Scientist: A tryptophan on a helix, near a loop with two consecutive prolines, marks the site on our target, an archaeal ParB/Sulfiredoxin domain-containing protein.

The target sequence is MDLVGKGMSWAEDDVRLVPVEWLKAHEEIKPKNMEKLLEMTLKWDGFTKPLIADKATGTILDGHHRFAVAQRLGLARIPVVCIDYLGDDTVELELWPASELVSISKQEVVDMALSSNLYPPKTTRHRISDYLPPIHVSLKRLSLLTPSQPVENVS

The starting minibinder, 63 residues long, is SLEELRNIFKRLVREAKEKRRSGGSVDLGSVVKEFVREVRENGLAKYYKVVDKFIEEIYEELQ

Co-folded model of the target and the binder:
């Protein structure tokens, strides 16, 4: 098993705190998994892993259960690494073997997210060669900003 | 190395358990924050899938 990510690494500075309402889910979560993650999140007092989302649309590519936890807790912000999903050939989209779909494209994933419809749990998975930085962003930090305020890097 | 990462995990869990046995309380947020800090300081973030797994194990060991 490859325990080390391949490709470019994302640093802590690449993680953005974005408004929770900016993200768009495309897949249902499993309630038991969400409740377990909620318990851990409360015990850790925060998020330890950023989500991955499409920069242009807010489509969640990884982290649906963390998104559900953020919604359940009423958080204002959530930590995300944003990527150019449609333009980044290194991001691979696959179907889980149990999926009822025959094929799927990245554009269809984005369309689903923007439609506010959801695929069943365990429909898509993304292989992303870059590795994510481990983080710890407290729940207090994630509650301090209003959802309408941008989280912006100084360029 | 993975061995260095594992040693950081084992030490932090051991220290937290010893504190608890001495009548102290353990703040899991603080333990995870320190683990993340040491991972970054020692250049171990490249093992991120293993790091993520160890964070879950911190919860399981100290809940």
């Amino acid at each position: 098993m490859d325990l080390v990510g391949k490709g470019m690494s994302w640093a802590e500075d690449d993680v953005r705190l974005v408004p929770v309402e900016w993200l768009k889910a495309h897949e249902e979560i499993k309630p038991k998994n969400m409740e377990k993650l909620l318990e851990m999140t409360l015990k850790w007092d925060g998020f330890t892993k950023p989500l991955i989302a499409d920069k242009a649309t807010g489509t969640i590519l990884d982290g649906h259960h963390r998104f559900a936890v953020a919604q359940r807790l009423g958080l204002a912000r959530i930590p995300v690494v944003c990527i150019d999903y449609l333009g980044d050939d290194t991001v691979e989209l696959e179907l889980w073997p149990a999926s009822e779909l025959v094929s799927i494209s990245k554009q269809e994933v984005v369309d689903m997210a923007l439609s506010s419809n959801l695929y069943p749990p365990k429909t898509t998975r993304h292989r992303i060669s870059d590795y994510l930085p481990p983080i710890h962003v407290s729940l207090k930090r994630l509650s301090l900003l209003t959802p309408s305020q941008p989280v912006e890097n100084v360029s | 190395s993975l061995e260095e990462l594992r040693n950081i995990f084992k030490r932090l869990v051991r220290e937290a358990k010893e504190k608890r046995r001495s009548g102290g309380s353990v703040d899991l947020g603080s333990v995870v924050k320190e683990f993340v800090r040491e991972v970054r300081e020692n250049g171990l973030a490249k093992y991120y899938k293993v790091v993520d797994k160890f964070i879950e194990e911190i919860y399981e060991e100290l809940q």

Colleague: Every structure and binding effect we discuss is predicted, and none is measured. Each step makes substitutions in the working design, the best binder so far, and is compared with it.

Scientist: Binder Arg40, in helix 2, forms a salt bridge with target Glu12. Does Arg40Leu bind more tightly or more loosely?

Colleague: Far more loosely, by prediction, so arginine stays. The variant cannot be placed confidently on the target. Leucine is shorter and uncharged, so losing the polar contact is a plausible cause.

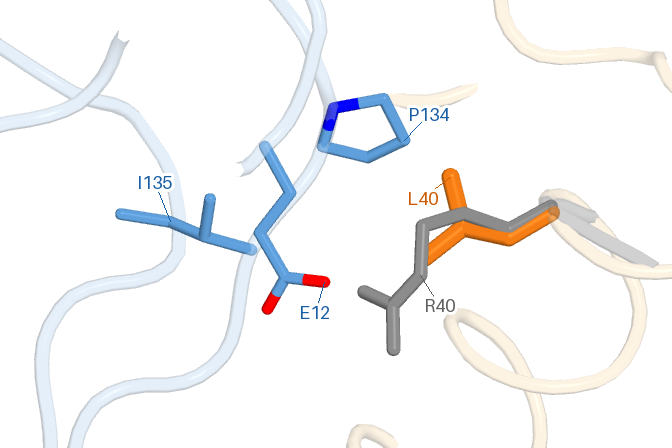
Arg40Leu overlaid on the earlier pose, with the old side chain gray, the new one orange, and target Glu12, Pro134 and Ile135 blue. Here and below, any dashes link polar atoms that lie close in one sampled model; the text counts only contacts that most of the models share.

Scientist: Binder Lys10, in helix 1, has no consistent target contact. Tell me if Lys10Glu compromises binding.

Colleague: It doesn't; predicted binding strengthens, and Glu10 joins the working design. It makes no consistent contact either, though binder Ile55 gains a backbone hydrogen bond to target Trp44. The effect is presumably indirect.

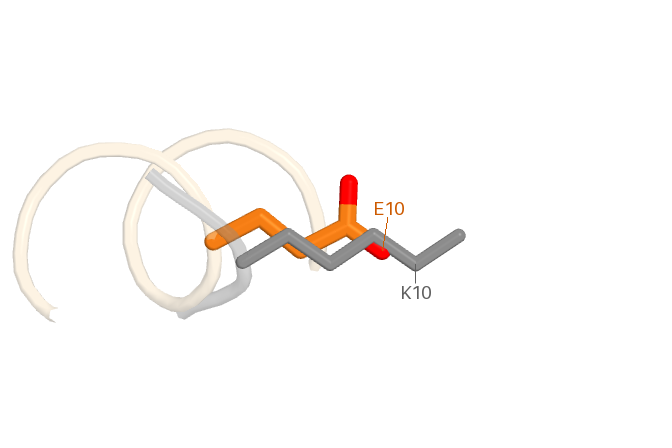
Lys10Glu, with no target residue close enough to draw.

Scientist: Binder Arg40 now hydrogen-bonds to the backbone of target Pro134. In this setting, is Arg40Leu predicted to strengthen or weaken binding?

Colleague: To weaken it greatly, so it is dropped. Again no reliable pose emerges, perhaps because leucine's side chain cannot donate that hydrogen bond.

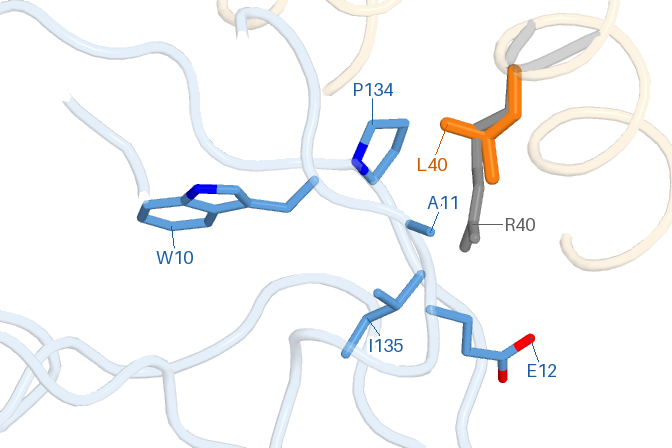
Arg40Leu overlaid on the earlier pose, near target Trp10, Glu12 and Pro134.

Scientist: Binder Val36, in helix 2, rests against target Pro134 and Ile135. Is binding tighter or looser with Val36Ile?

Colleague: Looser in the prediction, so valine stays. Isoleucine keeps both contacts and also reaches target His136. Its extra carbon may crowd an already snug fit against the loop.

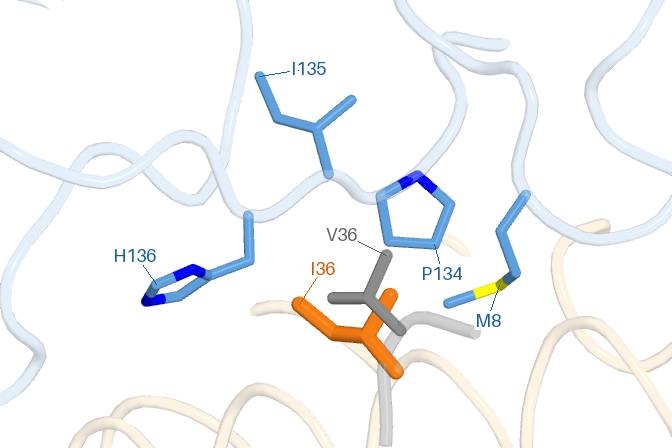
Val36Ile beside target Pro134, Ile135 and His136.

Scientist: Back to binder Arg40 and its bond to the target's Pro134 backbone. Does Arg40Trp compromise binding?

Colleague: No, computed binding improves, and Trp40 is carried forward. It keeps that hydrogen bond and lies against target Glu12, Pro133, Pro134 and Val154. The indole probably suits this spot because it combines a donor with a flat face for proline rings.

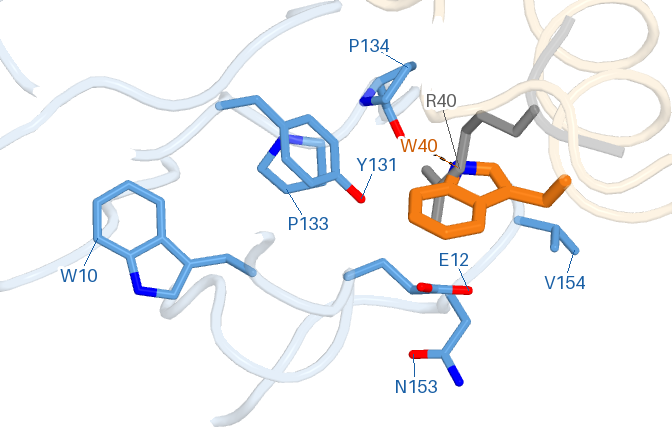
Arg40Trp among target Glu12, Pro133, Pro134 and Val154.

Scientist: Does Val36Leu, at the binder valine touching target Pro134 and Ile135, strengthen or weaken binding?

Colleague: It is predicted to weaken it sharply, and we keep valine. There is no trustworthy pose to inspect. Both larger side chains fare worse, which suggests limited room, and leucine also lacks valine's branching next to the backbone.

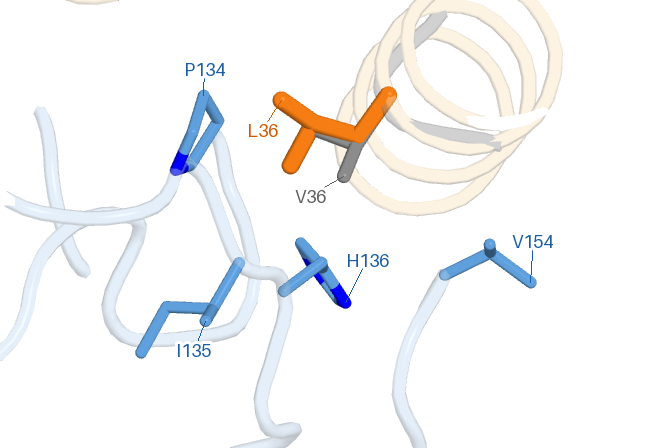
Val36Leu overlaid on the earlier pose, by target Pro134, Ile135 and His136.

Scientist: Binder Leu2, in helix 1, makes no lasting target contact. Does Leu2Val bind more tightly or more loosely?

Colleague: Neither; it is expected to bind about as well, and the working design is unchanged. Valine makes no lasting contact either, which probably explains the indifference.

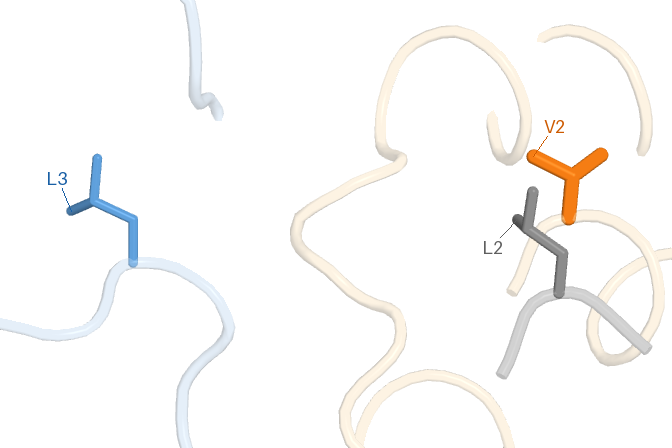
Leu2Val with target Leu3.

Scientist: Binder Tyr59, in helix 3, hydrogen-bonds to target Glu39 and sits against target Met40, Lys43 and Trp44. Tell me if Tyr59Met compromises binding.

Colleague: Yes, predicted binding suffers badly, so tyrosine stays. Methionine keeps the packing partners but not the bond to Glu39. Binder Gly29 also loses its backbone bond to target Lys43, while target Trp44 loses its packing with binder Val32 and its bond to the binder's Ile55 backbone. The rigid ring may help seat both helices.

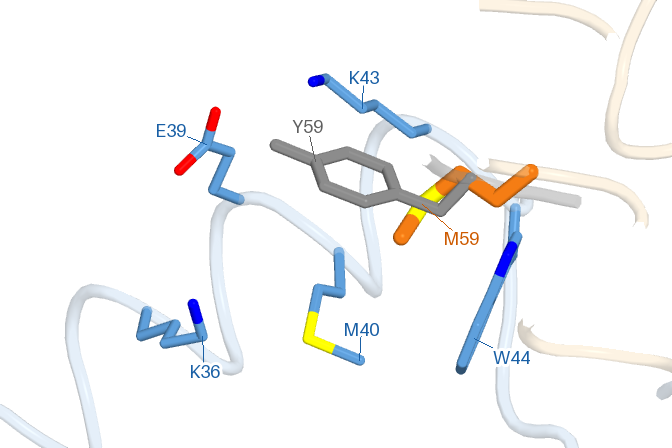
Tyr59Met facing target Glu39, Met40, Lys43 and Trp44.

Scientist: In helix 3, binder Tyr48 touches target Tyr131 and Pro134, while binder Ile55 touches target Trp44 and Thr48. Does Tyr48Phe/Ile55Trp strengthen or weaken binding?

Colleague: It is predicted to weaken it severely, and neither substitution is kept. The binder's placement becomes uncertain. Tryptophan may be too bulky there, but this step cannot separate that from the loss of the tyrosine hydroxyl.

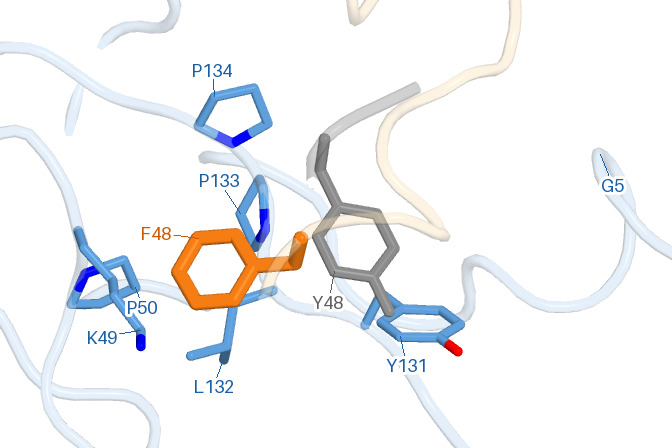
Tyr48Phe near target Tyr131, Leu132 and Pro134.

Scientist: Tyr59Arg replaces the binder ring that meets target Glu39, Met40, Lys43 and Trp44. Tighter or looser?

Colleague: Much looser, as modelled, so Tyr59 remains. No convincing pose is found. Arginine could in principle pair with Glu39, but it gives up the aromatic ring and brings positive charge near Lys43, either of which might hurt.

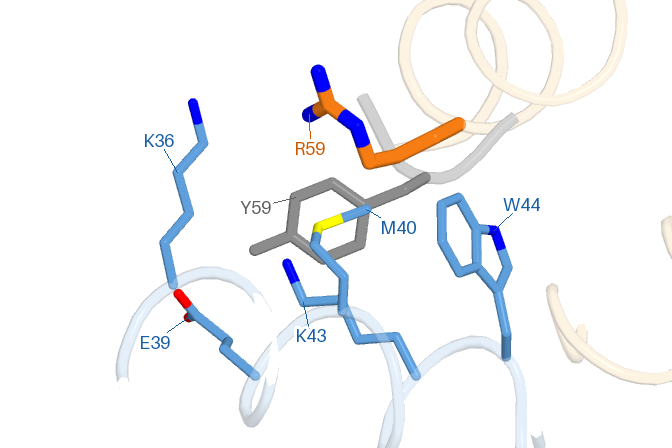
Tyr59Arg with target Glu39, Met40, Lys43 and Trp44.

Scientist: Binder Glu15, in helix 1, has no regular target partner, whereas binder Trp40 covers target Pro133 and Pro134. Does Glu15Lys/Trp40Leu compromise binding?

Colleague: Yes, heavily in the prediction, and the pair is set aside. It yields no dependable pose. Leucine's earlier showing at this position makes it the likelier culprit, although the charge reversal is not tested alone.

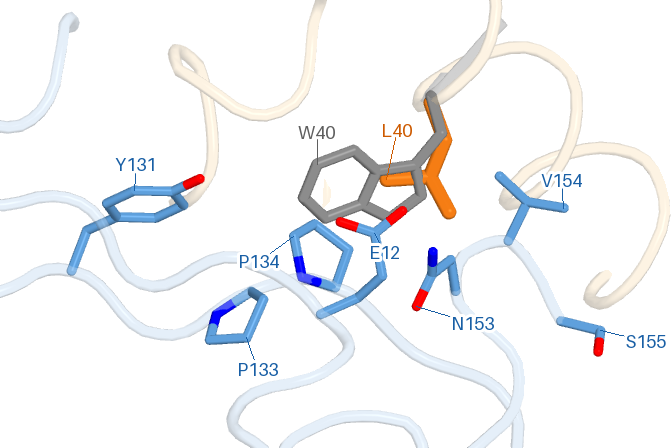
Trp40Leu overlaid on the earlier pose, near target Glu12, Pro133 and Pro134.

Scientist: Binder Ser30, in helix 2, has no stable target contact, and binder Tyr48 leans on target Tyr131 and Pro134. Is Ser30Ala/Tyr48Ser predicted to strengthen or weaken binding?

Colleague: To strengthen it, and both enter the working design. Ser48 keeps those contacts and adds a hydrogen bond to the backbone of target Leu132, while binder Lys49 now meets target Asp130. The small serine may let the loop come closer. Ala30 makes no stable contact but could steady its helix, so neither gets sole credit.

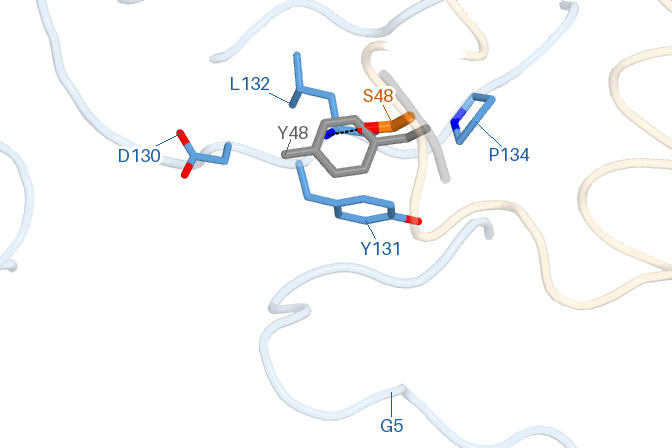
Tyr48Ser beside target Asp130, Tyr131, Leu132 and Pro134.

Scientist: Gln63, at the binder's C-terminus, has no persistent target contact. Does Gln63Asn bind more tightly or more loosely?

Colleague: Neither; computed binding is about the same, so glutamine stays. Asparagine touches target Lys43, but binder Tyr59 loses contact with target Trp44, and the changes may offset each other.

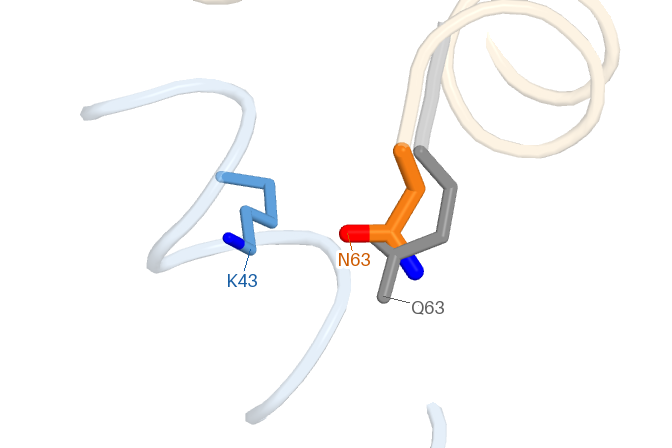
Gln63Asn with target Lys43.

Scientist: Binder Lys46, in a loop, only grazes target Met8 and Tyr131. Binder Ile55 nestles against target Trp44 and Thr48. Tell me if Lys46Arg/Ile55Glu compromises binding.

Colleague: Yes, the predicted loss is large, and neither is adopted. No pose is reliable. I suspect the cost of burying glutamate against Trp44, since lysine to arginine is conservative, but the two are not tested separately.

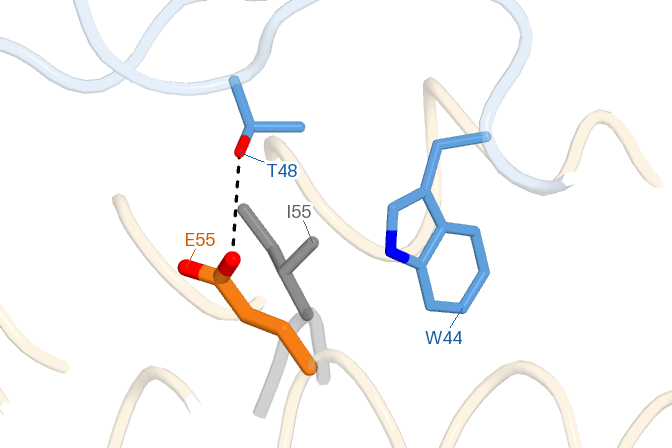
Ile55Glu by target Trp44 and Thr48.

Scientist: Binder Trp40 contacts target Glu12, Pro133 and Pro134, bonding to the Pro134 backbone. Does Trp40Ile strengthen or weaken binding?

Colleague: It is predicted to weaken it greatly, so tryptophan stays. As with leucine, the binder has no well-defined placement. Hydrophobicity alone seems insufficient, since arginine and tryptophan both offer longer reach and a hydrogen-bond donor.

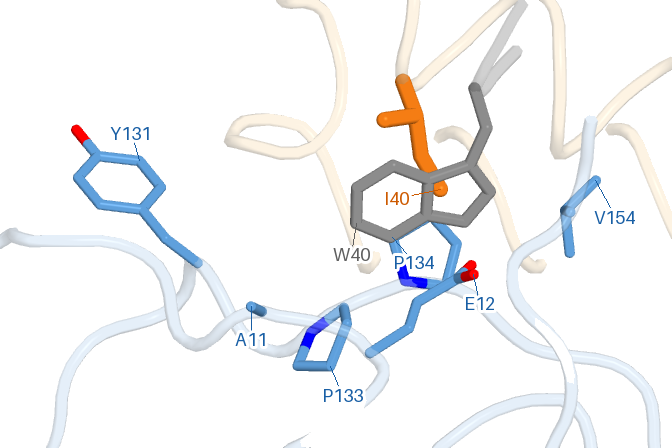
Trp40Ile near target Glu12, Pro133 and Pro134.

Scientist: In helix 3, binder Phe54 has no consistent target contact, while its neighbor Ile55 touches target Trp44 and Thr48. Is Phe54Leu/Ile55Tyr tighter or looser?

Colleague: Neither; it is expected to bind about as well, so the working design stands. Tyr55 keeps isoleucine's contacts and adds a hydrogen bond to the target's Thr48 backbone. Binder Asp52 gains packing with target Lys49, and binder Glu56 shifts from target Trp44 to Met40. However, binder Val36 loses target Pro134 and binder Tyr59 loses target Trp44, so gains and losses may cancel.

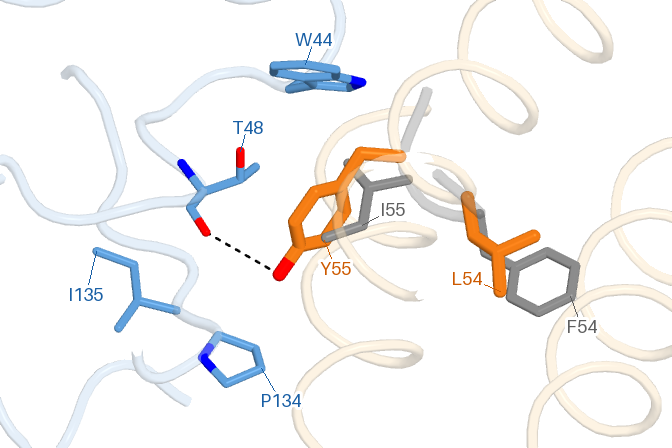
Phe54Leu/Ile55Tyr with target Trp44, Thr48, Pro134 and Ile135.

Scientist: Which design ranks best overall?

Colleague: The one carrying Lys10Glu/Ser30Ala/Arg40Trp/Tyr48Ser, which is predicted to bind far better than the start, with a confidently modelled interface.

Its sequence is SLEELRNIFERLVREAKEKRRSGGSVDLGAVVKEFVREVWENGLAKYSKVVDKFIEEIYEELQ

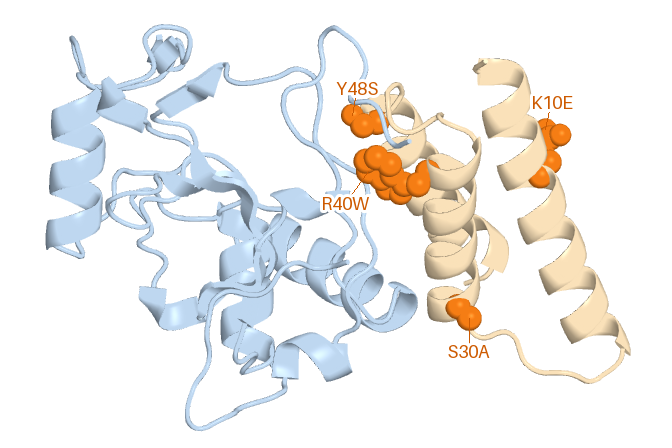
The whole final complex, with the target pale blue, the binder pale orange, and side chains that differ from the start as orange spheres.

Scientist: What does this target want from a binder?

Colleague: The predictions favor covering two patches. At the target's Pro133 and Pro134 loop, they favor a large hydrogen-bond donor at binder position 40, tryptophan above arginine, and a compact valine at 36. Serine at binder position 48 bonds to that loop's backbone and is favored together with Ala30.

Around target Trp44, they favor tyrosine at binder position 59 and an uncharged packing residue at 55, either isoleucine or, alongside Leu54, tyrosine. Binder Leu28 and Val32 add packing, Gly29 bonds to the target's Lys43 backbone, and binder Asp52 pairs with target Lys49, though none of these is varied. Away from the interface, glutamate is preferred to lysine at binder position 10.

In the binder, the predictions argue against leucine or isoleucine at 36 or 40, and methionine or arginine at 59. Glutamate and tryptophan at 55 also look best avoided, though that rests only on paired substitutions.